Substitutions in a minibinder against a TECPR beta-propeller

A phenylalanine on a loop of the target, the beta-propeller repeat protein TECPR, was the landmark of this site, and a helical minibinder of 94 residues was modelled against it. All structures and binding effects here were computed, so experiments might show something different.

Target sequence: MPEWKQIRGNLTAISAGSRTNVWGVNAAGNIYKFSGYDDLGTSPWIQIPGSLSDIGAGADGTVWGVNAAGNIYRYAGDQEESADQWVQIPGNLTRIAVGSRTNVWGVNAAGDIYKFSGFDFLTPSPWIKIPGNLSDIGAGADGTVWGVNAAGKIYRYAGDQNEKNHWFEISGSLTRIAAGSRTNVWGVNSGGNIYSFSGYDNRSTSPWNQITGSLTDIGAAADGTVWGVNAAGNIYRYTGDRQD

Starting binder: MTIKERMQRRLKFYYDEEKAFDHEDIASKEELKALYDFAEKAIDELGEDTTLEEFKKILDKYRDEYAEKYPHLAGAAERLFDYLAKYYEKLLKQ

Structure prediction before any mutation:
């Protein structure tokens, strides 16, 4: 893949919060944090204790995950081999998206959409249900939120601008979405084709640019960082910005 | 790390998480800080041999004092202090 650098390892899900906050999980549920580029034979991944099936990494270093049973965890460890590295949060989700400490969203198996309120104890539930139905969701550090539903339809969250419709449909069809910021939104379709959001113009028929390669999951950060994994579990970092 | 130190670290994690959000519609900054100060006082009373039942009595004392001072946040105190009892029980079983 000419616009992509392969990184050693094998993962099934990936999330990129920044150039330095990249996390993934493998098919066995093992959790890995990117430690940096190392050409001296040392793995670029540090294994973190626990087992997860999806992971979200935000621009500020925030990390959340969900396991195969749908249990939700917030990363609290950073230095030690403490048994308390993951703090369980009430609820059940299948996908999690983390833009920042204060922009955390998820979807459950039924497609219900939840936003973390931040009020672990101030309110009876830390989740606010948002109208709609989605199968994947992406959240950026600037508050940007995008989602896709089971039919592949693409939505951008409008928040308080539109009382009746909190979601605007965007043309196209995707199965996975990553929203690092308003200007760094990526997705993949059912065929593994890769798309970067370019926005609408008055003359264009599509707001998406196709990027060369094939991926099954993608992570996009507010600083422009993009990572992905393919069906074989190979790991790629986007090099189209020419920054290492 | 001692059980008491683990309790203190966990409480600080939650305080730092909750204060990062805009909570002025529910609790003032002073009310939120006081909630965690009362929880910290309860944890400070832990000894090496404190039983779960003894800790629950300590927690009930500080929860009730907070709720008297801030009645609109009595539910928040109940939830936090119930969590602390459960977390202490978990640590005793390790």
């Amino acid at each position: 893949m000419p616009e992509w650098k392969q990184i050693r390892g094998n993962l099934t899900a990936i999330s990129a919060g920044s150039r330095t906050n990249v996390w993934g999980v493998n098919a066995a549920g093992n959790i890995y944090k990117f430690s940096g580029y190392d050409d001296l034979g040392t793995s670029p991944w540090i294994q973190i204790p626990g087992s997860l099936s999806d992971i979200g990494a935000g621009a500020d270093g925030t990390v959340w995950g969900v396991n195969a049973a749908g249990n939700i965890y917030r990363y609290a460890g950073d230095q030690e081999e403490s048994a308390d590295q993951w703090v369980q949060i009430p609820g059940n989700l299948t996908r999690i998206a983390v833009g920042s400490r204060t922009n955390v969203w998820g979807v459950n198996a039924a497609g219900d959409i939840y936003k973390f309120s931040g009020f672990d104890f101030l309110t009876p539930s830390p989740w606010i249900k948002i109208p709609g139905n989605l199968s994947d969701i992406g959240a950026g550090a600037d508050g940007t939120v995008w989602g896709v539903n089971a039919a592949g339809k693409i939505y951008r969250y409008a928040g308080d601008q539109n009382e009746k419709n909190h979601w605007f449909e965007i043309s196209g069809s995707l199965t996975r979405i990553a929203a690092g910021s308003r200007t760094n939104v990526w997705g993949v379709n059912s065929g593994g084709n890769i798309y970067s959001f370019s926005g609408y113009d008055n003359r264009s028929t599509s707001p998406w640019n196709q990027i060369t390669g094939s991926l099954t999951d993608i992570g996009a950060a507010a600083d422009g960082t993009v990572w992905g994994v393919n069906a074989a579990g190979n790991i790629y970092r986007y090099t189209g910005d020419r920054q290492d | 790390m001692t059980i008491k130190e683990r309790m203190q670290r966990r409480l600080k994690f939650y305080y730092d998480e909750e204060k990062a959000f805009d909570h002025e519609d529910i609790a003032s900054k002073e009310e939120l800080k006081a909630l965690y100060d009362f929880a910290e006082k309860a944890i400070d009373e832990l000894g090496e041999d404190t039983t779960l039942e003894e800790f629950k009595k300590i927690l009930d004392k500080y929860r009730d004092e907070y709720a008297e001072k801030y009645p609109h946040l009595a539910g928040a105190a109940e939830r936090l202090f119930d969590y602390l009892a459960k977390y202490y029980e978990k640590l005793l079983k390790q």

That phenylalanine, Phe121, lay in a target loop running from Ser117 to Pro124, which the binder's first and fourth helices both touched. The first helix also crossed the target's Arg74, Val87 and Arg101, and both helices reached its Asp84. Each trial was built on the best design so far, the template, and compared with it.

In trial 1, the Arg6Pro + Arg79Ser + Leu80Tyr form was predicted to grip the target far less tightly. Binder Arg6 had formed a salt bridge with target Asp84. In the fourth helix, Arg79 had hydrogen-bonded to the target backbone from Phe121 to Thr123, while Leu80 rested against the Phe121 ring. No reliable complex emerged, and either a helix-breaking proline or the lost arginine contacts could have contributed.

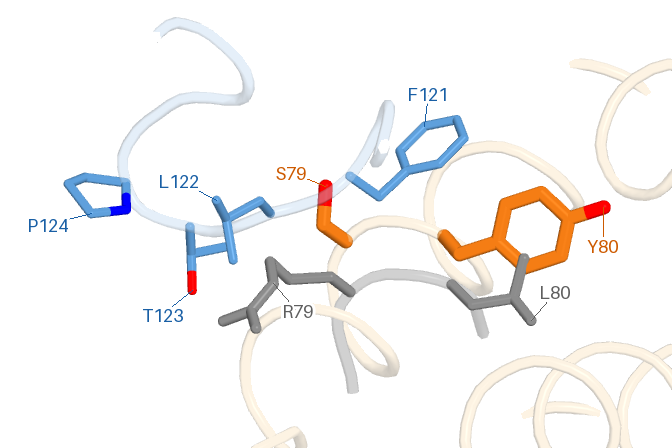
Arg79Ser and Leu80Tyr near target Phe121 to Pro124, with old side chains gray, new ones orange and target residues blue. Throughout, dashed lines are the polar contacts of just the one model drawn; a bond that most other predictions lack is treated as absent in the text.

Trial 2, Ala76Tyr + Arg79Leu, gave a large loss of predicted affinity. The binder's small Ala76 had sat against target Leu122, where tyrosine may not have fitted, and a leucine side chain at 79 could donate no hydrogen bonds. The binder's placement was too uncertain to test either idea.

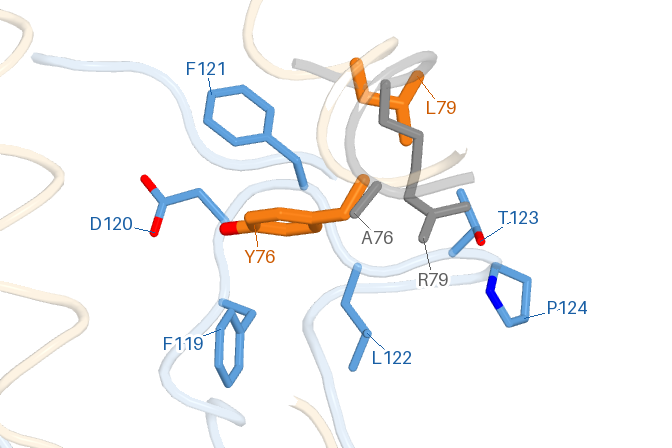
Arg79Leu and Ala76Tyr beside the target loop from Phe119 to Pro124.

In simulations of trial 3, Arg79Trp + Leu80Val was computed to bind far less favorably than the template. Both binder positions had touched target Phe121, and the variant found no convincing orientation. Hydrophobic side chains were apparently not enough to hold this loop.

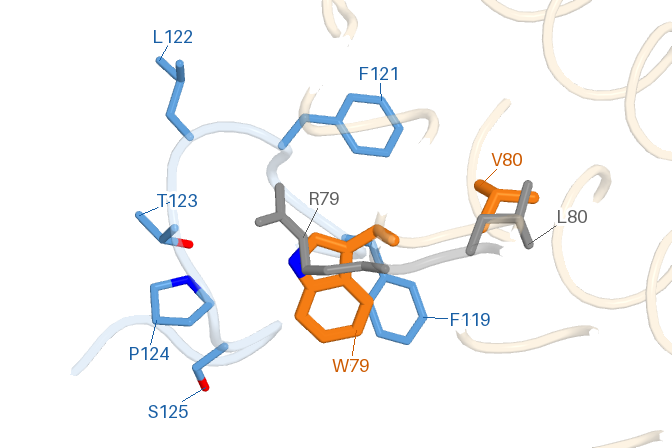
Arg79Trp and Leu80Val with target Phe119 and Phe121 to Ser125.

Predicted affinity after Glu18Tyr + Phe21Gly + Ile26Leu, trial 4, was reduced. Binder Glu18 had hydrogen-bonded to the target backbone from Asp120 to Leu122. In the following binder loop, Phe21 had covered target Thr102 and Phe116 to Phe119, and Ile26 had met target Phe119. Without a dependable structure, the loss could not be apportioned.

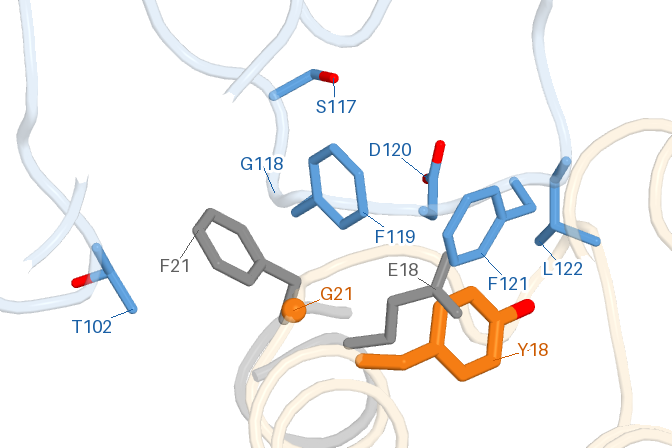
Glu18Tyr and Phe21Gly with target Thr102 and Ser117 to Leu122.

Leu73Phe + Tyr87Leu, placed in the template in trial 5, seemed strongly unfavorable to modelled binding. Binder Leu73, in a loop, had only grazed target Leu122, whereas Tyr87 in the fourth helix had hydrogen-bonded to target Asp84. Losing the tyrosine or crowding the loop might explain it, but no trustworthy complex was obtained.

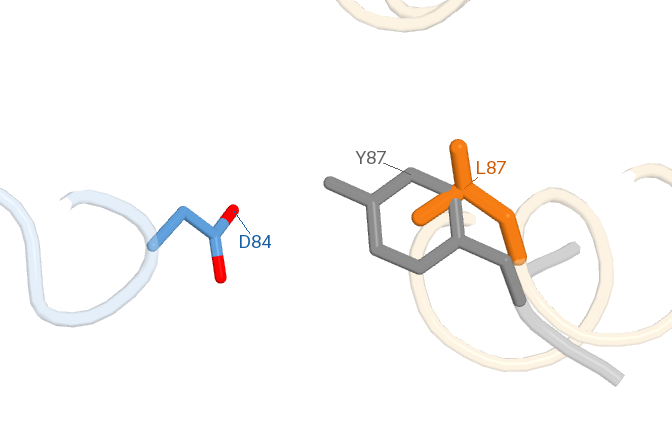
Tyr87Leu beside target Asp84.

In trial 6, the Tyr14Phe + Leu80Phe + Tyr87Phe form was predicted to grip about as tightly as the template, and was not kept. Binder Phe14 stayed on target Val87 and traded Asp120 and Phe121 for Phe119, while binder Phe80 maintained the contact with Phe121. Target Asp84 lost its polar links to binder positions 87 and 10, although new hydrogen bonds to the target loop appeared elsewhere. Neither tyrosine hydroxyl looked indispensable in this combination.

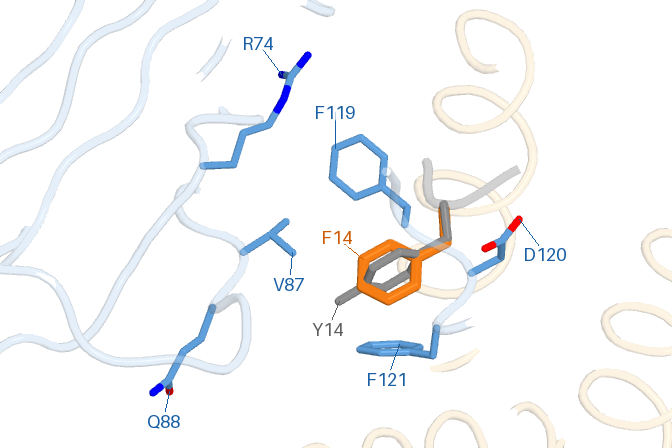
Tyr14Phe among target Arg74, Val87, Gln88 and Phe119 to Phe121.

Trial 7, Arg79Trp alone, brought a large loss of predicted affinity. With Leu80 intact there was still no credible complex, so replacing the binder's Arg79 was sufficient. Its long side chain and guanidinium group probably reached along the target's backbone carbonyls in a way a rigid indole could not.

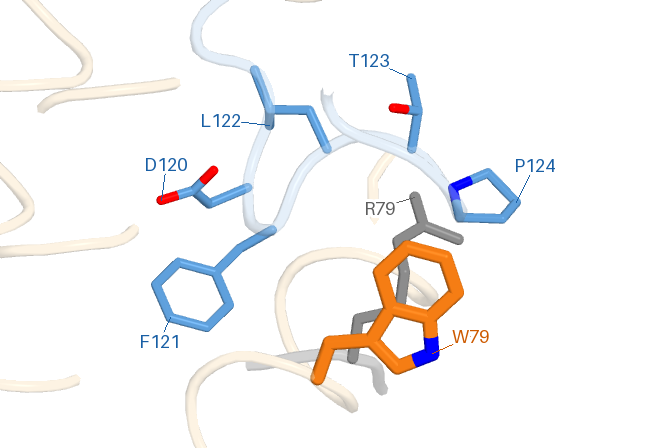
Arg79Trp beside target Asp120 to Pro124.

In simulations of trial 8, Arg6Glu + Arg9Ser + Tyr14Glu was predicted to bind far less favorably than the template. Binder Arg9 had been peripheral, but the other substitutions put carboxylates where the first helix had met target Asp84 and Asp120, and removed a ring from target Val87 and Phe121. Repulsion and lost packing were plausible causes, though the new contacts could not be established.

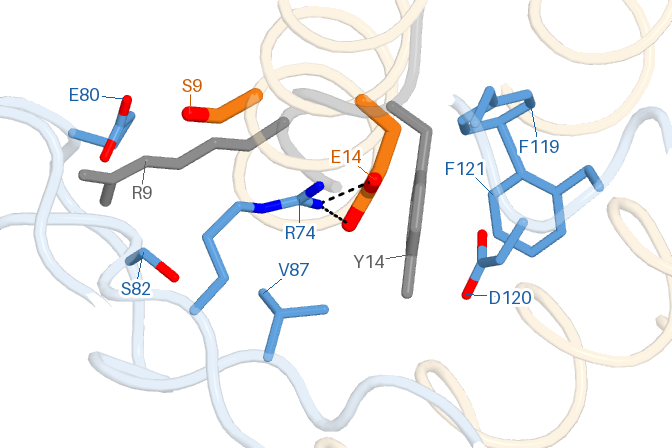
Tyr14Glu and Arg9Ser with target Arg74, Glu80, Val87 and Phe119 to Phe121.

Predicted affinity after Met1Arg + Glu17Gln + Leu91Asn, trial 9, improved. Binder Met1 had made no lasting contact, whereas Arg1 hydrogen-bonded to target Gln79 and Glu81. Binder Gln17 gave up the glutamate's salt bridges to target Arg74 and Arg101, but hydrogen-bonded to both and lay against Phe116 and Phe119. Position 91 stayed clear of the target. The gain could not be assigned to any one substitution, and all three entered the template.

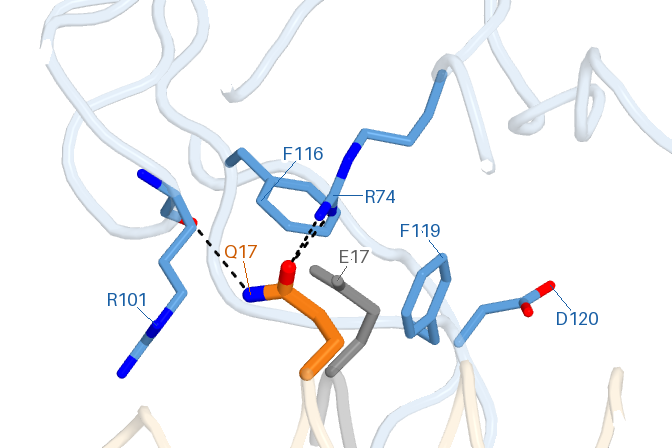
Glu17Gln among target Arg74, Arg101, Phe116, Phe119 and Asp120.

In trial 10, Ile26Pro + Ala76Ile + Tyr83Phe appeared unfavorable to computed binding. Binder Pro26 settled on target Phe119 and Leu122, Ile76 added target Phe121 to the alanine's Leu122 contact, and binder Phe83 remained on Phe121. Meanwhile, hydrogen bonds from binder Arg10 and Gln17 to target Asp84 and Arg74 disappeared, so the extra packing may have displaced the first helix.

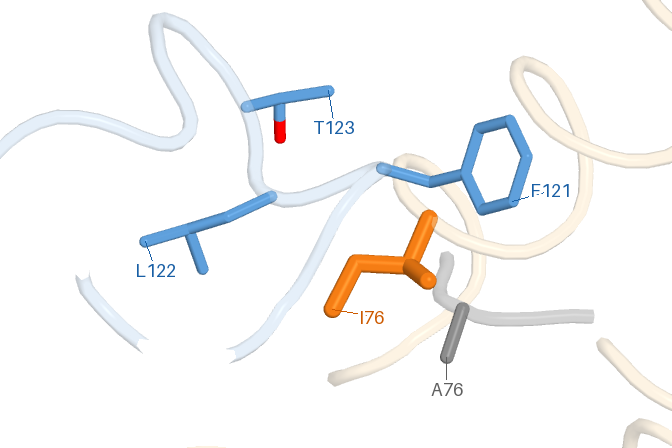
Ala76Ile with target Phe121, Leu122 and Thr123.

The Tyr14Leu + Tyr87Arg form in trial 11 was predicted to hold the target far less tightly. Binder Tyr14 had spanned target Val87, Phe119 and Phe121, and binder Tyr87 had hydrogen-bonded to target Asp84. Arginine could in principle have paired with that aspartate, but no well-defined complex formed. As in trial 5, a large loss accompanied removal of the ring at 87, again alongside another change.

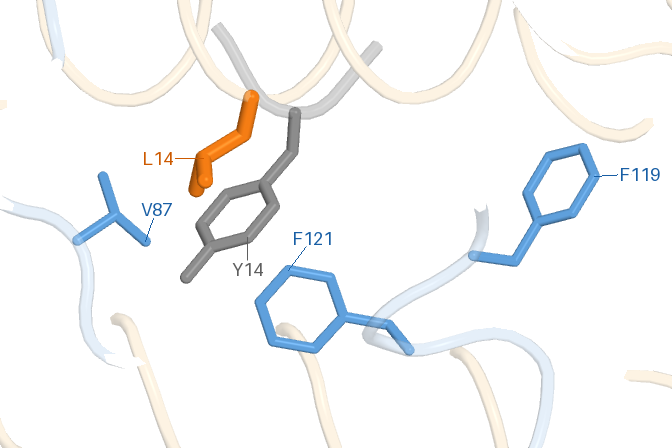
Tyr14Leu with target Val87, Phe119 and Phe121.

Trial 12, Arg79Lys + Tyr87Phe, produced a large drop in predicted affinity. Binder Lys79 still touched target Phe121, but bonded to the backbone only at Thr123, whereas the template's arginine had engaged Asp120 to Leu122. Binder Phe87 lost the hydrogen bond to target Asp84. Since Tyr87Phe had been tolerated in trial 6, suspicion fell on the lysine, which kept arginine's charge without its broad, planar set of donors.

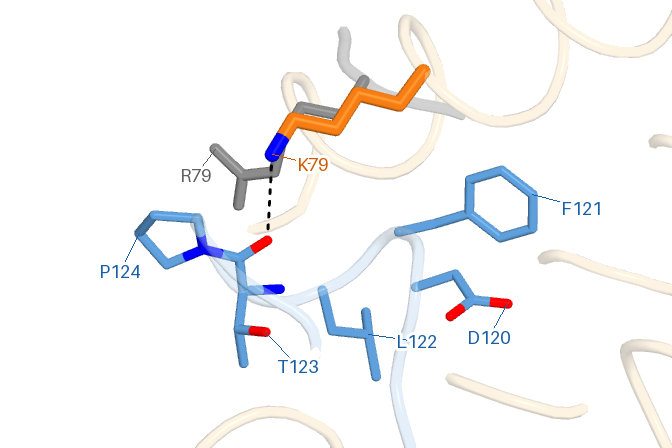
Arg79Lys beside target Asp120 to Pro124.

In simulations of trial 13, Phe13Val + Gln17Asp + Ala20Glu was predicted to bind less favorably than the template. Binder Phe13 had covered target Arg74, Ala76, Val87 and Phe119, while valine scarcely reached Val87. Binder Asp17 restored salt bridges to target Arg74 and Arg101, and binder Glu20 stayed against Arg101. The charge pairing apparently did not make up for the lost aromatic surface.

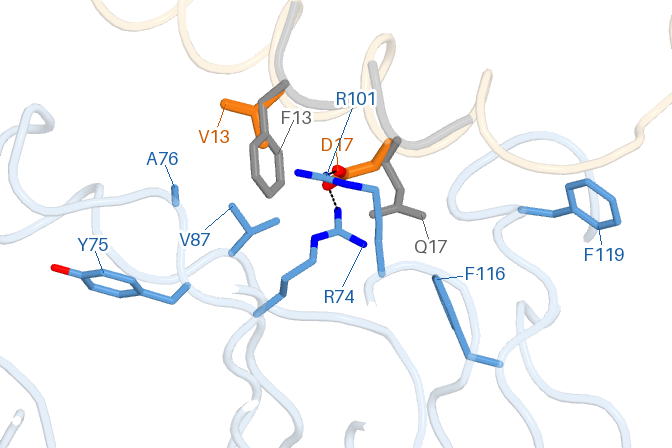
Gln17Asp and Phe13Val with target Arg74, Ala76, Val87, Arg101 and Phe119.

Predicted affinity after Arg10Tyr, trial 14, was sharply reduced. Binder Arg10 had held target Asp84 by both side chain and backbone while leaning on Val87. Tyrosine could not supply the salt bridge, and the variant could not be placed reliably. Trial 6 had lost those bonds to Asp84 at no net cost, however, so a poor fit of the ring may also have mattered.

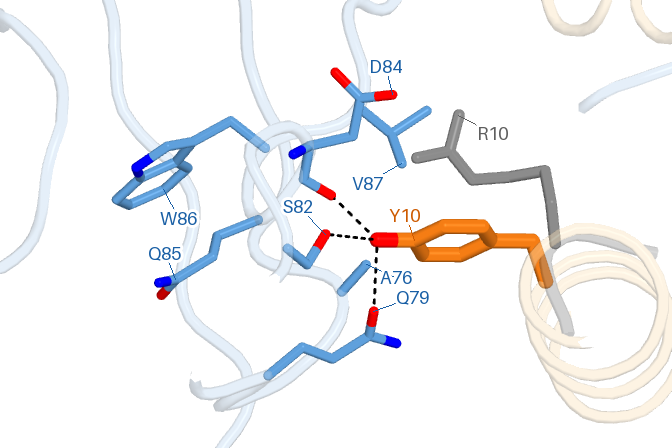
Arg10Tyr near target Ala76, Gln79, Ser82 and Asp84 to Val87.

Glu18Leu, placed in the template in trial 15, seemed strongly favorable to modelled binding. Binder Glu18 had touched target Gly118 and Phe119 and hydrogen-bonded to the latter's backbone, and leucine kept only the packing on Phe119. The contacts alone did not explain so large a gain, though leucine may have avoided the cost of partly burying a charge near target Asp120. This variant became the template.

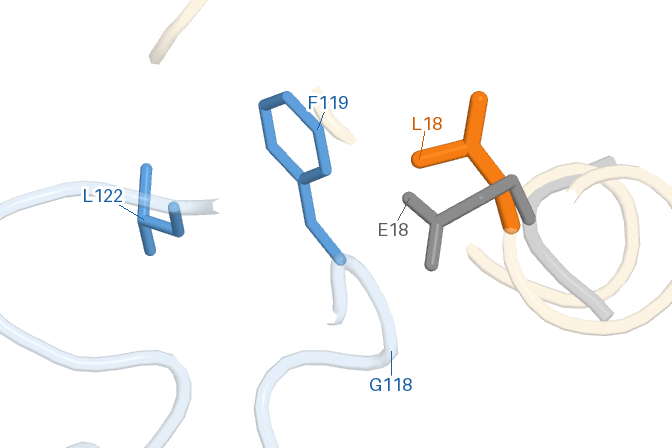
Glu18Leu with target Gly118, Phe119 and Leu122.

In trial 16, the Leu18Glu + Ala20Ser form was predicted to grip more tightly, and it was carried forward. The restored binder Glu18 now hydrogen-bonded to the target backbone from Asp120 to Leu122. Binder Ser20 eased away from target Arg101, and binder Phe21 gained contact with target Phe116 and Phe119. Only Ala20Ser separated this design from that of trial 9, so serine was beneficial with glutamate at 18, perhaps by letting the helix end seat differently. Leucine was never tried alongside Ser20.

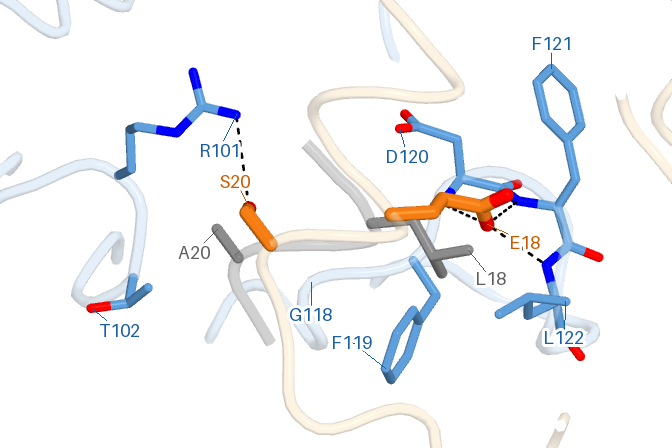
Leu18Glu and Ala20Ser with target Arg101, Thr102 and Gly118 to Leu122.

In simulations of trial 17, Tyr14Leu + Gln17Tyr + Phe21Gly was computed to bind about as favorably as the template, which was retained. Binder Leu14 kept only target Phe121, and Gly21 surrendered most of the phenylalanine's contacts. Binder Tyr17 may have compensated, lying against target Arg74, Arg101 and Phe116 where glutamine had by then made only glancing contact. The tolerance of Leu14 here also pointed toward Tyr87Arg as the trouble in trial 11.

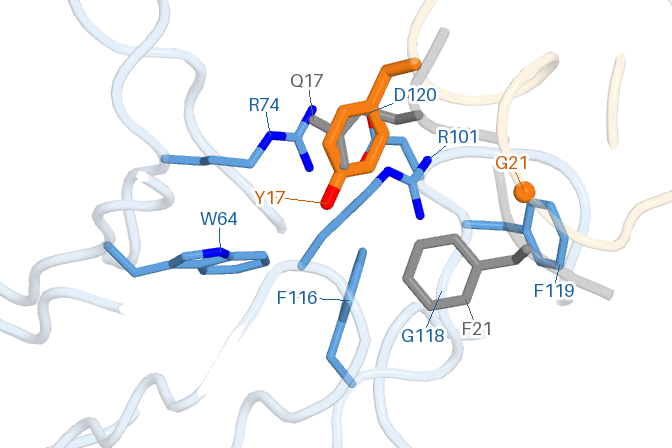
Gln17Tyr and Phe21Gly with target Trp64, Arg74, Arg101, Phe116 and Phe119.

Trial 18, Tyr36Met, gave a large loss of predicted affinity. Tyr36, in the binder's second helix, had merely brushed target Phe121, and methionine made no persistent contact. Binder Glu18, however, lost its hydrogen bonds to the backbone of target Phe121 and Leu122. The tyrosine may therefore have supported the interface from behind.

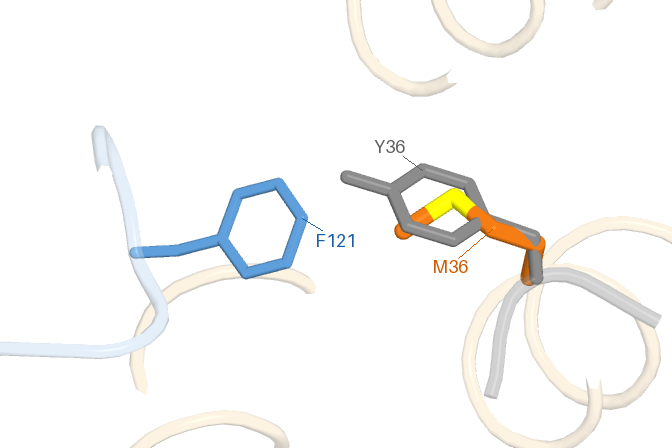
Tyr36Met near target Phe121.

The best design overall came from trial 16. It carried Met1Arg + Glu17Gln + Ala20Ser + Leu91Asn and was predicted to bind far better than the starting binder, with a confidently modelled interface.

Final binder: RTIKERMQRRLKFYYDQEKSFDHEDIASKEELKALYDFAEKAIDELGEDTTLEEFKKILDKYRDEYAEKYPHLAGAAERLFDYLAKYYEKNLKQ

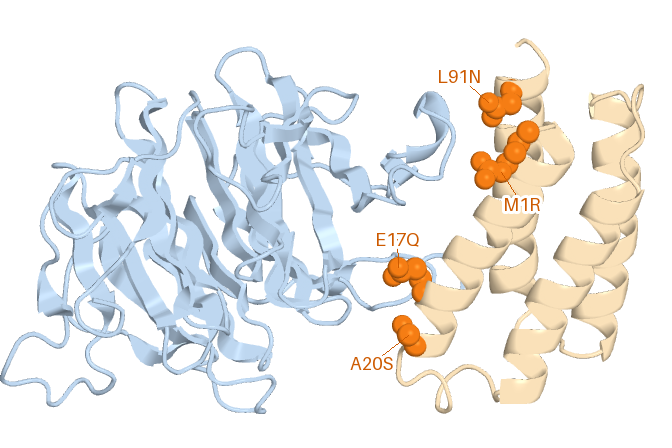
The whole final complex, with the target pale blue, the binder pale orange and side chains that differ from the start as orange spheres.

Above all, the predictions favored arginine at binder position 79, hydrogen-bonded to the backbone of the target's Phe121 loop. Every variant that replaced it fared far worse, even with lysine. Around it, binder Ala76, Leu80 and Tyr83 supplied nonpolar packing for target Phe121 and Leu122, and binder Tyr36 mattered despite minimal contact. Near target Asp84 and Val87, the favored designs kept Arg6, Arg10, Phe13 and an aromatic ring at 87, although only Arg10 was tested alone.

Elsewhere the predictions allowed more freedom. Binder position 14 accepted phenylalanine or leucine in combinations, position 18 did well as leucine or as glutamate paired with Ser20, and Phe21 could be spared in a variant with tyrosine at 17. Arg1 and a neutral Gln17 belonged to a favorable set. The changes to avoid, by these models, were acidic residues facing the target's aspartates, proline within the first helix, and extra bulk at 76, each seen only in combination, along with any replacement that sacrificed the arginines at 10 and 79.